Side-chain changes in an antibody Fv modelled against a 4Fe-4S dicluster protein

The starting design was an antibody Fv, a heavy and a light variable domain, set against a 4Fe-4S dicluster domain-containing protein from Actinomycetota. Nothing was assayed: all structures and all effects on binding were predicted by a model. Residues are numbered sequentially along each chain, without an antibody numbering scheme.

Target: MTSKTFLLGRLEISDSCTACGACLWTCHSKALHKGRHKPVFMFERCDFCFACIEVCPRDAIFEVSP

Starting design: VH: QVQLQESGPGLVKPSETLSLTCTVSGGSVSSRYYYWGWIRQPPGKGLEWIGSIYYSGNTYYNPSLKSRVTISVDTSKNQFSLKMNSMTAADTAVYYCARLDLYYDYGSRRTAATYFQYWGQGTLVTVSS VL: QSALTQPPSVSGAPGQRVAISCTGSSANIRSGRSMHWYQQLPRTAPKLLIYGKSNRPSGVPDRFSGSQSGTSASLVITGLQPEDEADYFCQSRLRSPGGQVFGTGTKVTVL

This is the structural model for those sequences.
């Protein structure tokens, strides 16, 4: 058996975010929702397609380890 | 141990629709950890990703094929399927189903590993009159 | 035109070292995305050989090793054996949502 972990990472949004909404529109899973400033992730819905990372004009969305 | 097996017709007429099913045993198609994918290989040529499906039903397709491909999952049968419309001779290939593992690998640090862990044996589909 | 380019063929005598490159297009592949490698023996399905740049699944001999810098990766086979004669493909994740791409493939011939 491999020693790889089955833990899924998560995505975070840095303060570079300008709340432009591009990531909300691209998220097919509806895992991103409008927050007061930065969007909020509902990770249970995320399918890890990473469209949000690619569309962010500020590169504010990134992967983090659990 | 997880096993994948393709099933469907080996011969399809030009302009008709290919329909293939992948049966998964030794594991569940309903998992946050996996996509389920279809890949094809024309004889003597390379591997081409067709598309992948998450258990939620979200699908992602190769843009060159997207207009004529549909992938679906049937959790009650533990299966996922491929339909490809408007088949031509250029679509003659071995078609594979495979499990695409979606793991966070601490060794890679900031990048989730996305790789095809288990493959079916493949089924040759010939498009001929 | 493939997002992942490999040499068409490499060859070596038994016991020698061969290396296979996989070069990714930065337009299509985000830097830091892991490359994975598959071995395809004649008339068989591909088999995972290396994942996450350099990890070997259980059962893969340690004469197979992977490395990566940016969007360029290398598979090295040391102590080349006759059974290593196969096609080898790299694979990575595209910038497009959920996208996957295989390299153009490399035939390894054992002389």
């Amino acid at each position: 058996m491999t020693s790889k972990t089955f833990l899924l990472g998560r995505l975070e949004i840095s303060d570079s975010c300008t709340a432009c909404g591009a990531c909300l529109w691209t998220c097919h899973s509806k895992a991103l929702h409008k927050g007061r400033h930065k969007p909020v992730f509902m990770f249970e819905r995320c399918d890890f397609c990473f469209a949000c990372i690619e569309v962010c004009p500020r590169d504010a969305i990134f992967e983090v380890s659990p | 141990q997880v096993q994948l097996q393709e099933s469907g017709p080996g011969l399809v007429k030009p302009s008709e629709t290919l329909s293939l099913t992948c049966t998964v045993s030794g594991g569940s198609v309903s998992s946050r950890y996996y996509y389920w994918g279809w890949i094809r290989q024309p004889p003597g040529k390379g591997l081409e990703w067709i598309g992948s499906i998450y258990y939620s039903g979200n699908t992602y397709y190769n843009p060159s094929l997207k207009s004529r491909v549909t992938i679906s999952v049937d959790t009650s049968k533990n299966q996922f399927s491929l339909k490809m419309n408007s088949m031509t001779a250029a679509d003659t290939a071995v078609y594979y189903c495979a499990r695409l593992d979606l793991y966070y690998d601490y060794g890679s640090r900031r990048t989730a590993a996305t790789y095809f862990q288990y493959w079916g044996q493949g089924t040759l589909v010939t498009v001929s009159s | 035109q493939s997002a992942l380019t490999q040499p068409p063929s490499v060859s070596g005598a038994p016991g020698q070292r061969v290396a296979i490159s996989c070069t990714g297009s930065s337009a299509n592949i985000r830097s830091g995305r892991s490359m994975h490698w598959y071995q395809q023996l004649p008339r068989t399905a591909p088999k995972l050989l290396i994942y996450g740049k350099s990890n070997r699944p259980s059962g893969v001999p340690d004469r197979f090793s992977g490395s990566q810098s940016g969007t360029s990766a290398s598979l090295v086979i040391t102590g080349l054996q006759p059974e290593d004669e196969a096609d080898y493909f790299c694979q990575s994740r595209l910038r497009s949502p959920g996208g996957q791409v295989f390299g153009t493939g490399t035939k390894v011939t054992v002389l």

The design sat mostly on the target's loops. Heavy Tyr35, Tyr54, Asn58 and Tyr60 surrounded target Asp47, while heavy Arg32 and Tyr33 lay against the stretch holding target Phe6 and Leu8. The heavy CDR-H3 loop reached both ends of the target chain, from Lys4 to Pro66. Light Arg30, Arg33 and Arg95 formed salt bridges with target Glu54, on a short helix, and light CDR-L3 covered target Cys49 and Phe50. Each round was made from, and compared with, the best design so far, called the working design.

Round 1 changed heavy Y54K, and predicted affinity for the target was reduced. The tyrosine, in CDR-H2, had rested against target Asp47. Lysine still touched that aspartate but formed no salt bridge with it, despite the opposite charges. Nearby hydrogen bonds disappeared, from heavy Tyr35 to the Asp47 side chain and from heavy Asn58 to target Ser29. A flat ring may have supported this polar cluster in a way that a flexible chain could not. The change was dropped.

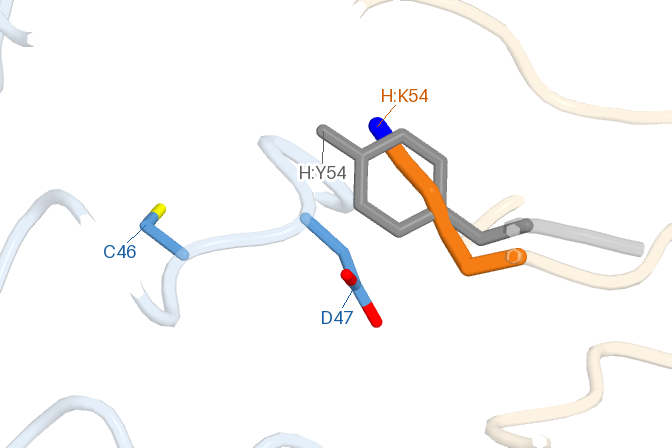
Heavy Y54K beside target Cys46 and Asp47, with the old side chain in gray, the new one in orange and target residues in blue. Each close-up shows one of several predicted models, with close polar atoms joined by dashes; some don't hold up in repeat predictions, and the text doesn't count them.

In round 2, heavy Y54F was evaluated for its effect on binding, and the predicted call was neutral. Phenylalanine lay against target Asp47 as tyrosine had, and the surrounding hydrogen bonds survived, though some contacts elsewhere shifted. Since the two residues differ only by a hydroxyl, the ring appeared to be the useful part. The working design kept its tyrosine.

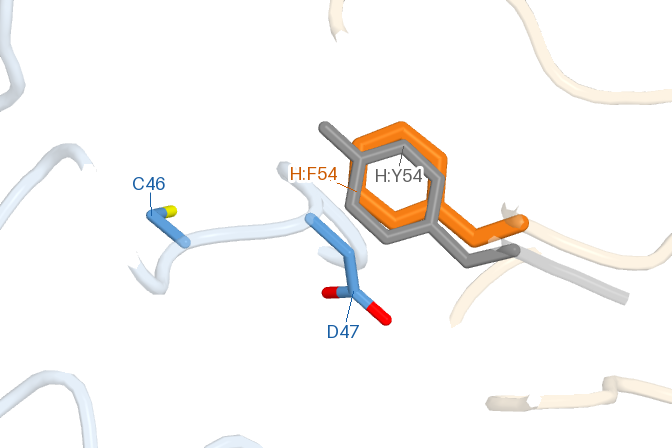
Heavy Y54F with target Cys46 and Asp47.

Round 3 combined heavy R32W and heavy A112D, and computed binding came out about equal to that of the working design. Arg32, in CDR-H1, had touched target Leu8 and hydrogen-bonded to the backbone of target Phe43 and Glu44. Tryptophan gave up those bonds and spread across target Ser3, Lys4, Leu7 and Leu8. In CDR-H3, Ala112 had made a backbone hydrogen bond to target Glu63, whereas aspartate, which shares the glutamate's charge, found no lasting partner. The pose shifted, bringing heavy Thr111 to target Leu8 and heavy Tyr54 to target Lys4. Gains and losses may have cancelled, and neither change was retained.

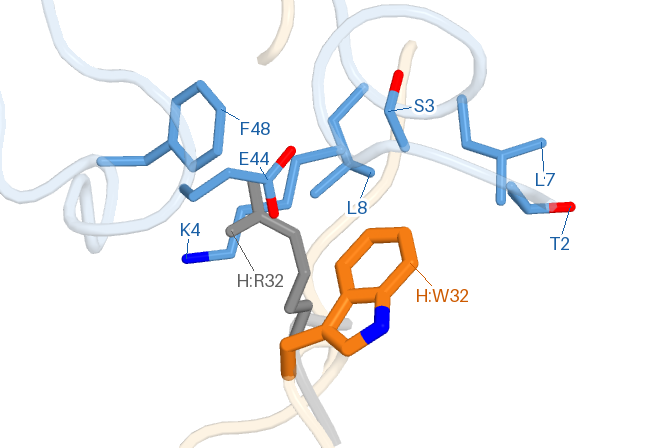
Heavy R32W with target residues including Ser3, Lys4, Leu7, Leu8 and Glu44.

Round 4 paired heavy Y106D with heavy A112P, and modelled engagement of the target waned sharply. The variant could not be placed reliably, so there were no new contacts to interpret. Tyr106, in CDR-H3, had covered target Leu7, Ser65 and Pro66, a partly nonpolar surface that might suit aspartate poorly. Proline lacks a backbone NH and restricts a loop's shape, which could have disturbed the approach to target Glu63. Either change might have been responsible, and both were discarded.

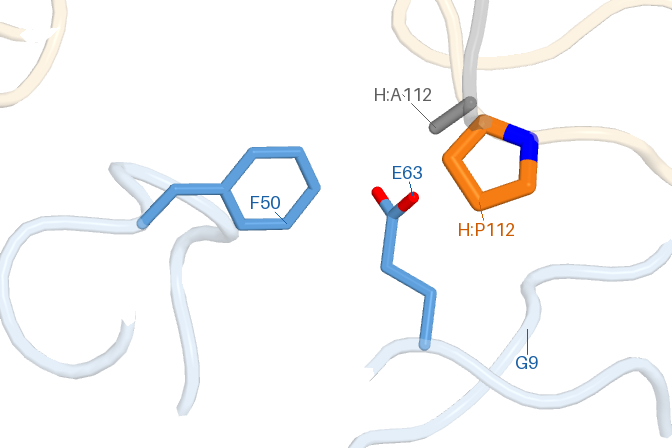
Heavy A112P near target Gly9, Phe50 and Glu63, with the variant laid onto the earlier design's pose.

Round 5 introduced heavy Y60L, and as a result predicted affinity was lost. This CDR-H2 tyrosine had touched target Asp47 and Cys49 and had hydrogen-bonded to the aspartate. Leucine kept only the contact with Cys49, and heavy Asn58 also lost its bond to target Ser29. The position seemed to need the tyrosine's reach and hydrogen-bonding tip, neither of which leucine offers. Tyr60 stayed.

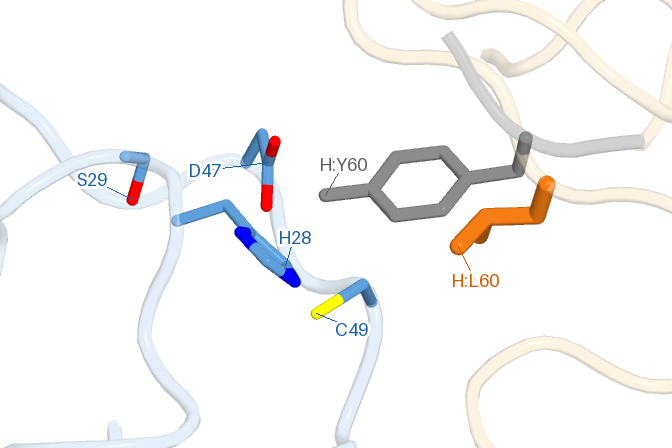
Heavy Y60L among target His28, Ser29, Asp47 and Cys49.

Round 6 brought heavy L102N and heavy Y104M, and the variant's modelled affinity sank below that of the working design. Both positions are in CDR-H3. Leu102 had made a hydrophobic contact with target Phe48, but the polar asparagine only grazed Asp47 and Phe48. Tyr104 had lain along target Val64, Ser65 and Pro66, with a hydrogen bond to the Ser65 backbone, and methionine held on to none of them. Both losses were plausible causes, and their shares could not be separated. The pair was set aside.

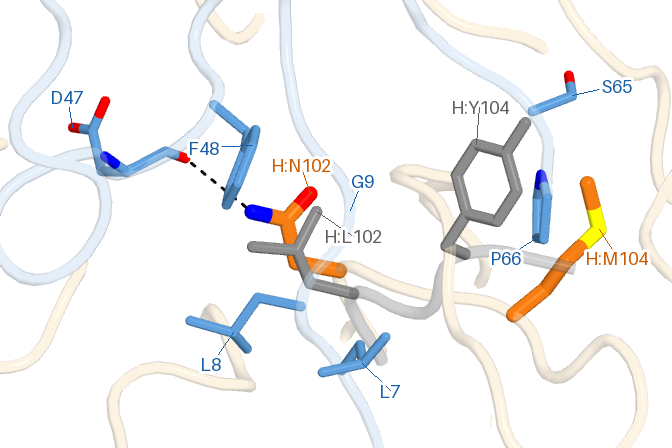
Heavy L102N and Y104M with target residues including Asp47, Phe48, Ser65 and Pro66.

In round 7, after heavy Y54K together with light P57S, predicted affinity was reduced. Light position 57, in CDR-L2, had no stable contact with the target as either proline or serine. The lysine again touched target Asp47, and heavy Tyr35 and Asn58 lost the same hydrogen bonds as in round 1. The lysine was therefore the likelier cause, with no sign of a rescue by the serine. Neither was carried forward.

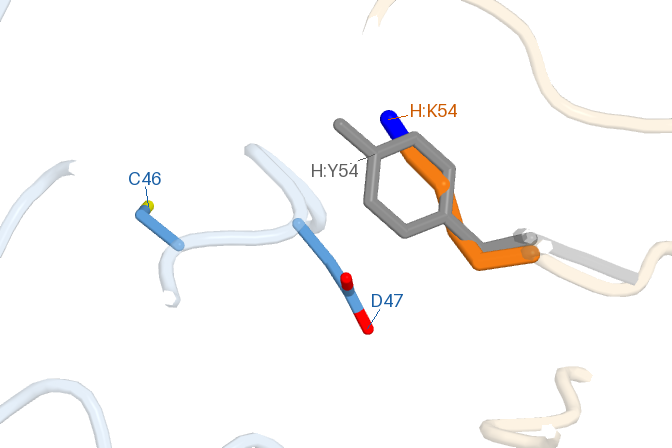
Heavy Y54K next to target Cys46 and Asp47.

In round 8, heavy Y106M and heavy A112S were evaluated together, and the predicted call was favorable. Methionine gave up the tyrosine's contacts with target Leu7, Ser65 and Pro66 and made no lasting ones of its own. Serine touched target Phe50 and hydrogen-bonded to target Glu63. A small hydroxyl is a natural partner for a carboxylate, which made serine an appealing explanation, but neither change was tried alone. Elsewhere, light Arg33 left target Glu54 and was subsequently paired with Glu63. Both changes entered the working design.

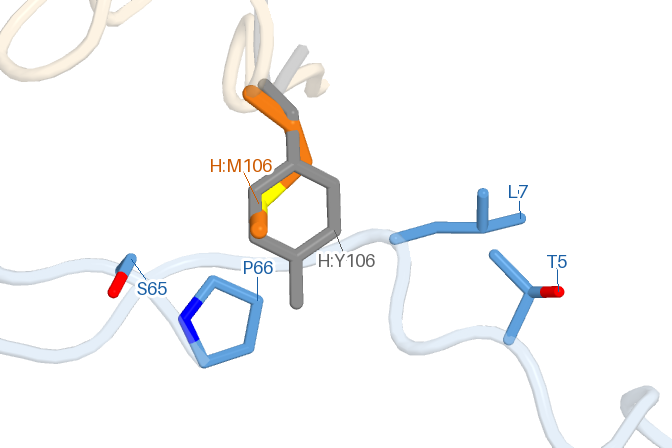
Heavy Y106M with target Thr5, Leu7, Ser65 and Pro66.

Round 9 made light R30V and light R33L, and computed binding came out far weaker than for the working design. In CDR-L1, Arg30 had lain against target Ile53 and Glu54 and formed salt bridges with Glu54 and Asp59. Arg33 had touched target Phe50 and paired with Glu63. Valine merely brushed Glu54, and leucine scarcely reached Phe50. Arginine offers both a long stem for nonpolar contact and a positive tip, and this acidic patch probably needed that combination from at least one of the two positions. Both arginines were kept.

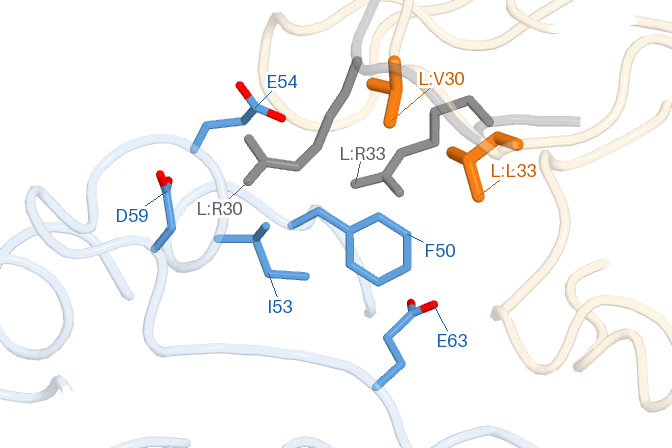
Light R30V and R33L facing target Phe50, Ile53, Glu54, Asp59 and Glu63.

Round 10 changed heavy S30L, and predicted engagement of the target persisted essentially unchanged. Neither serine nor leucine at this CDR-H1 position made steady contact, although heavy Tyr33 picked up target Phe6. The added hydrophobic bulk apparently had nothing to bury against, and it was not adopted.

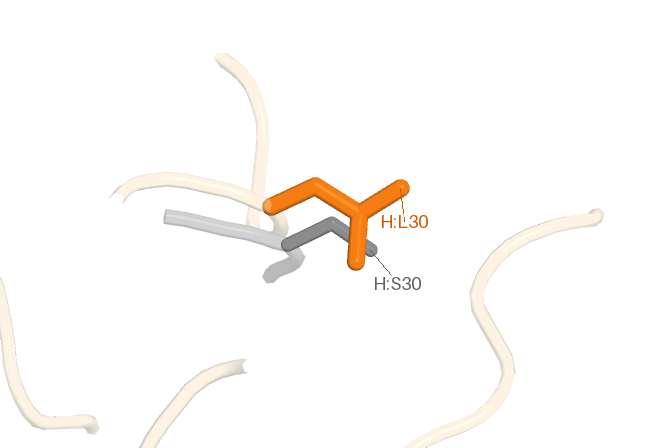
Heavy S30L, with no target residue close enough to be drawn.

Round 11 tried heavy Y54H, and a large part of the predicted affinity was lost. No dependable pose emerged, so contacts could not explain the size of the drop. Histidine is aromatic, but smaller and more polar than tyrosine or phenylalanine. Taken with the lysine variants, this suggested that the spot beside target Asp47 preferred a largely nonpolar six-membered ring, although histidine was tried on a later working design. Tyr54 remained.

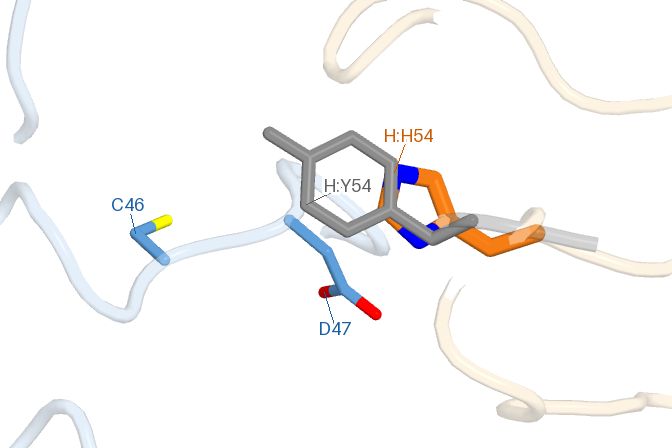
Heavy Y54H with target Cys46 and Asp47.

Round 12 introduced heavy Y115D, and the variant's modelled affinity rose above that of the working design. This CDR-H3 tyrosine had touched target Lys4 in the starting design but no longer did so steadily. Aspartate formed a salt bridge with Lys4, and heavy Asp101 gained one with the same lysine. Heavy Tyr33 and Tyr34 also settled against target Phe6, while light Arg93 lost a hydrogen bond to the backbone of target Cys49. Supplying the lysine with an opposite charge probably helped anchor the target's N-terminal stretch. The change joined the working design.

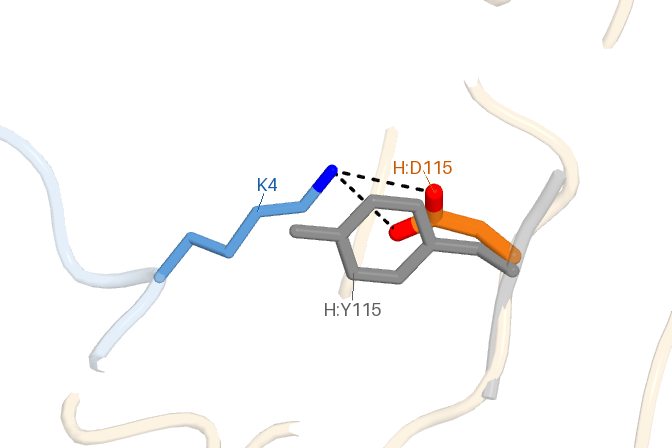
Heavy Y115D with target Lys4.

In round 13, after heavy G107R, predicted affinity was about the same. Neither glycine nor arginine at this CDR-H3 position held on to the target, and no other contacts changed. An extra positive charge seemed to offer little without an acidic partner, so the glycine stayed.

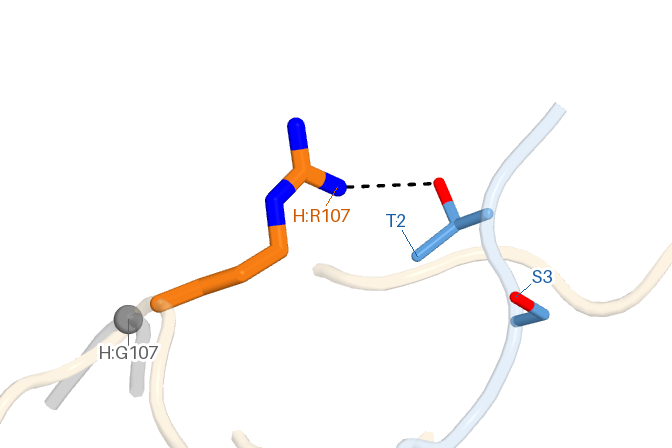
Heavy G107R with target Thr2 and Ser3.

In round 14, heavy T111N and heavy S112P were evaluated together, and the predicted call was strongly unfavorable. Thr111 had only skimmed target Glu63, and asparagine made no stable contact. Ser112 had hydrogen-bonded to Glu63 through both its backbone and its side chain. Proline could do neither, though it touched target Phe50 and Ile53. Further along the loop, heavy Tyr104 lost target Gly9 and Val64. Round 3 had tolerated losing the bond to Glu63, so proline's constraint on the loop may also have mattered. As in round 4, an accompanying change prevented a firm attribution, and the pair was dropped.

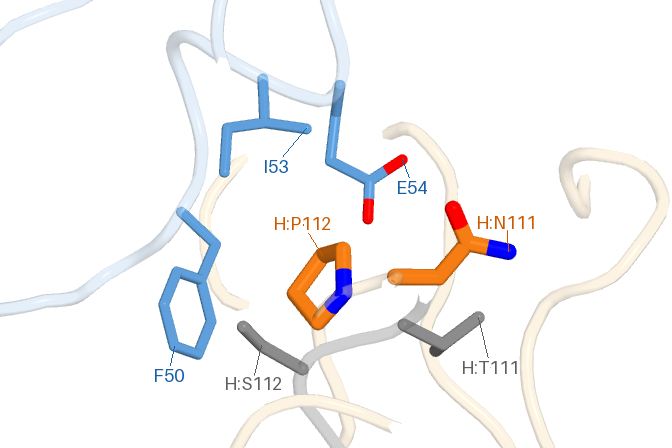
Heavy T111N and S112P near target Phe50, Ile53 and Glu54, with the old binder laid onto the new pose.

Round 15 changed heavy Y33L, and computed binding came out about equal to that of the working design. The CDR-H1 tyrosine had touched target Phe6 and Leu8, and leucine kept only Leu8. Other residues, including heavy Tyr34 and Tyr103, also covered Phe6, which may explain the tolerance. The change was not retained.

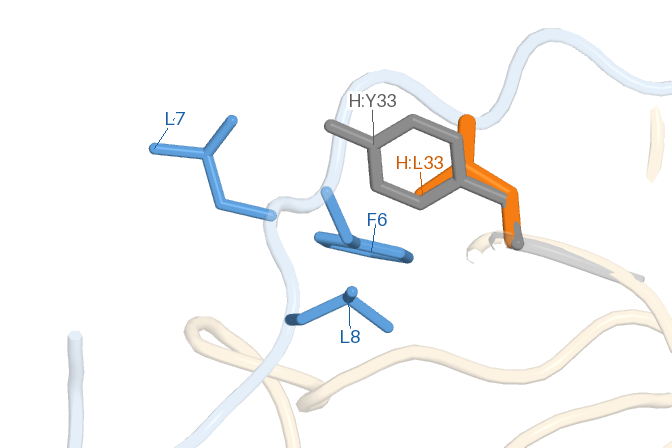
Heavy Y33L with target Phe6, Leu7 and Leu8.

The best design overall was the one from round 12, carrying heavy Y106M, A112S and Y115D with the light chain unaltered. It was predicted to bind far better than the starting design, and its modelled interface was moderately confident.

Final design: VH: QVQLQESGPGLVKPSETLSLTCTVSGGSVSSRYYYWGWIRQPPGKGLEWIGSIYYSGNTYYNPSLKSRVTISVDTSKNQFSLKMNSMTAADTAVYYCARLDLYYDMGSRRTSATDFQYWGQGTLVTVSS VL: QSALTQPPSVSGAPGQRVAISCTGSSANIRSGRSMHWYQQLPRTAPKLLIYGKSNRPSGVPDRFSGSQSGTSASLVITGLQPEDEADYFCQSRLRSPGGQVFGTGTKVTVL

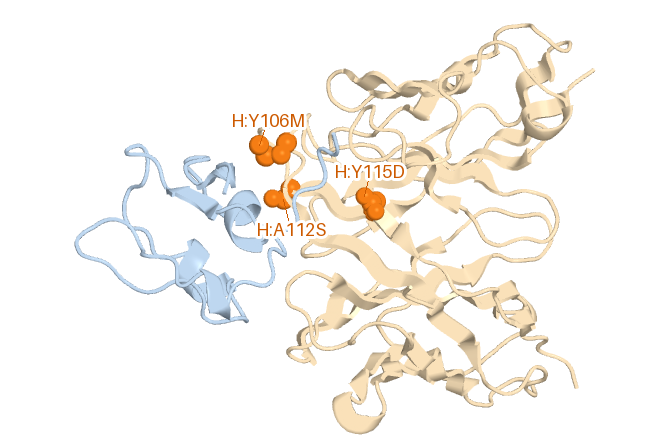
The whole final complex, with the target in pale blue, the binder in pale orange and the side chains that differ from the start as orange spheres.

The predictions favored a binder that matched the target's charges patch by patch. Target Lys4 suited an acidic residue at heavy 115, alongside heavy Asp101, while target Glu54, Asp59 and Glu63 suited the light-chain arginines, with Arg30 and Arg33 tested only as a pair. Around target Asp47, the model preferred tyrosine or phenylalanine at heavy 54 and tyrosine at heavy 60, within the hydrogen-bond network of heavy Tyr35 and Asn58. In CDR-H3, it favored keeping Leu102 against target Phe48 and Tyr104 along the target's C-terminus, and placing serine at heavy 112 beside target Glu63, in company with methionine at heavy 106.

The predictions argued against lysine or histidine at heavy 54, leucine at heavy 60, and exchanging the CDR-L1 arginines for shorter hydrophobic residues. Proline at heavy 112 was also suspect, since both variants containing it fared much worse. Leucine at heavy 33 was tolerated, and larger side chains at heavy 30 and 107, which did not engage the target, brought no predicted benefit.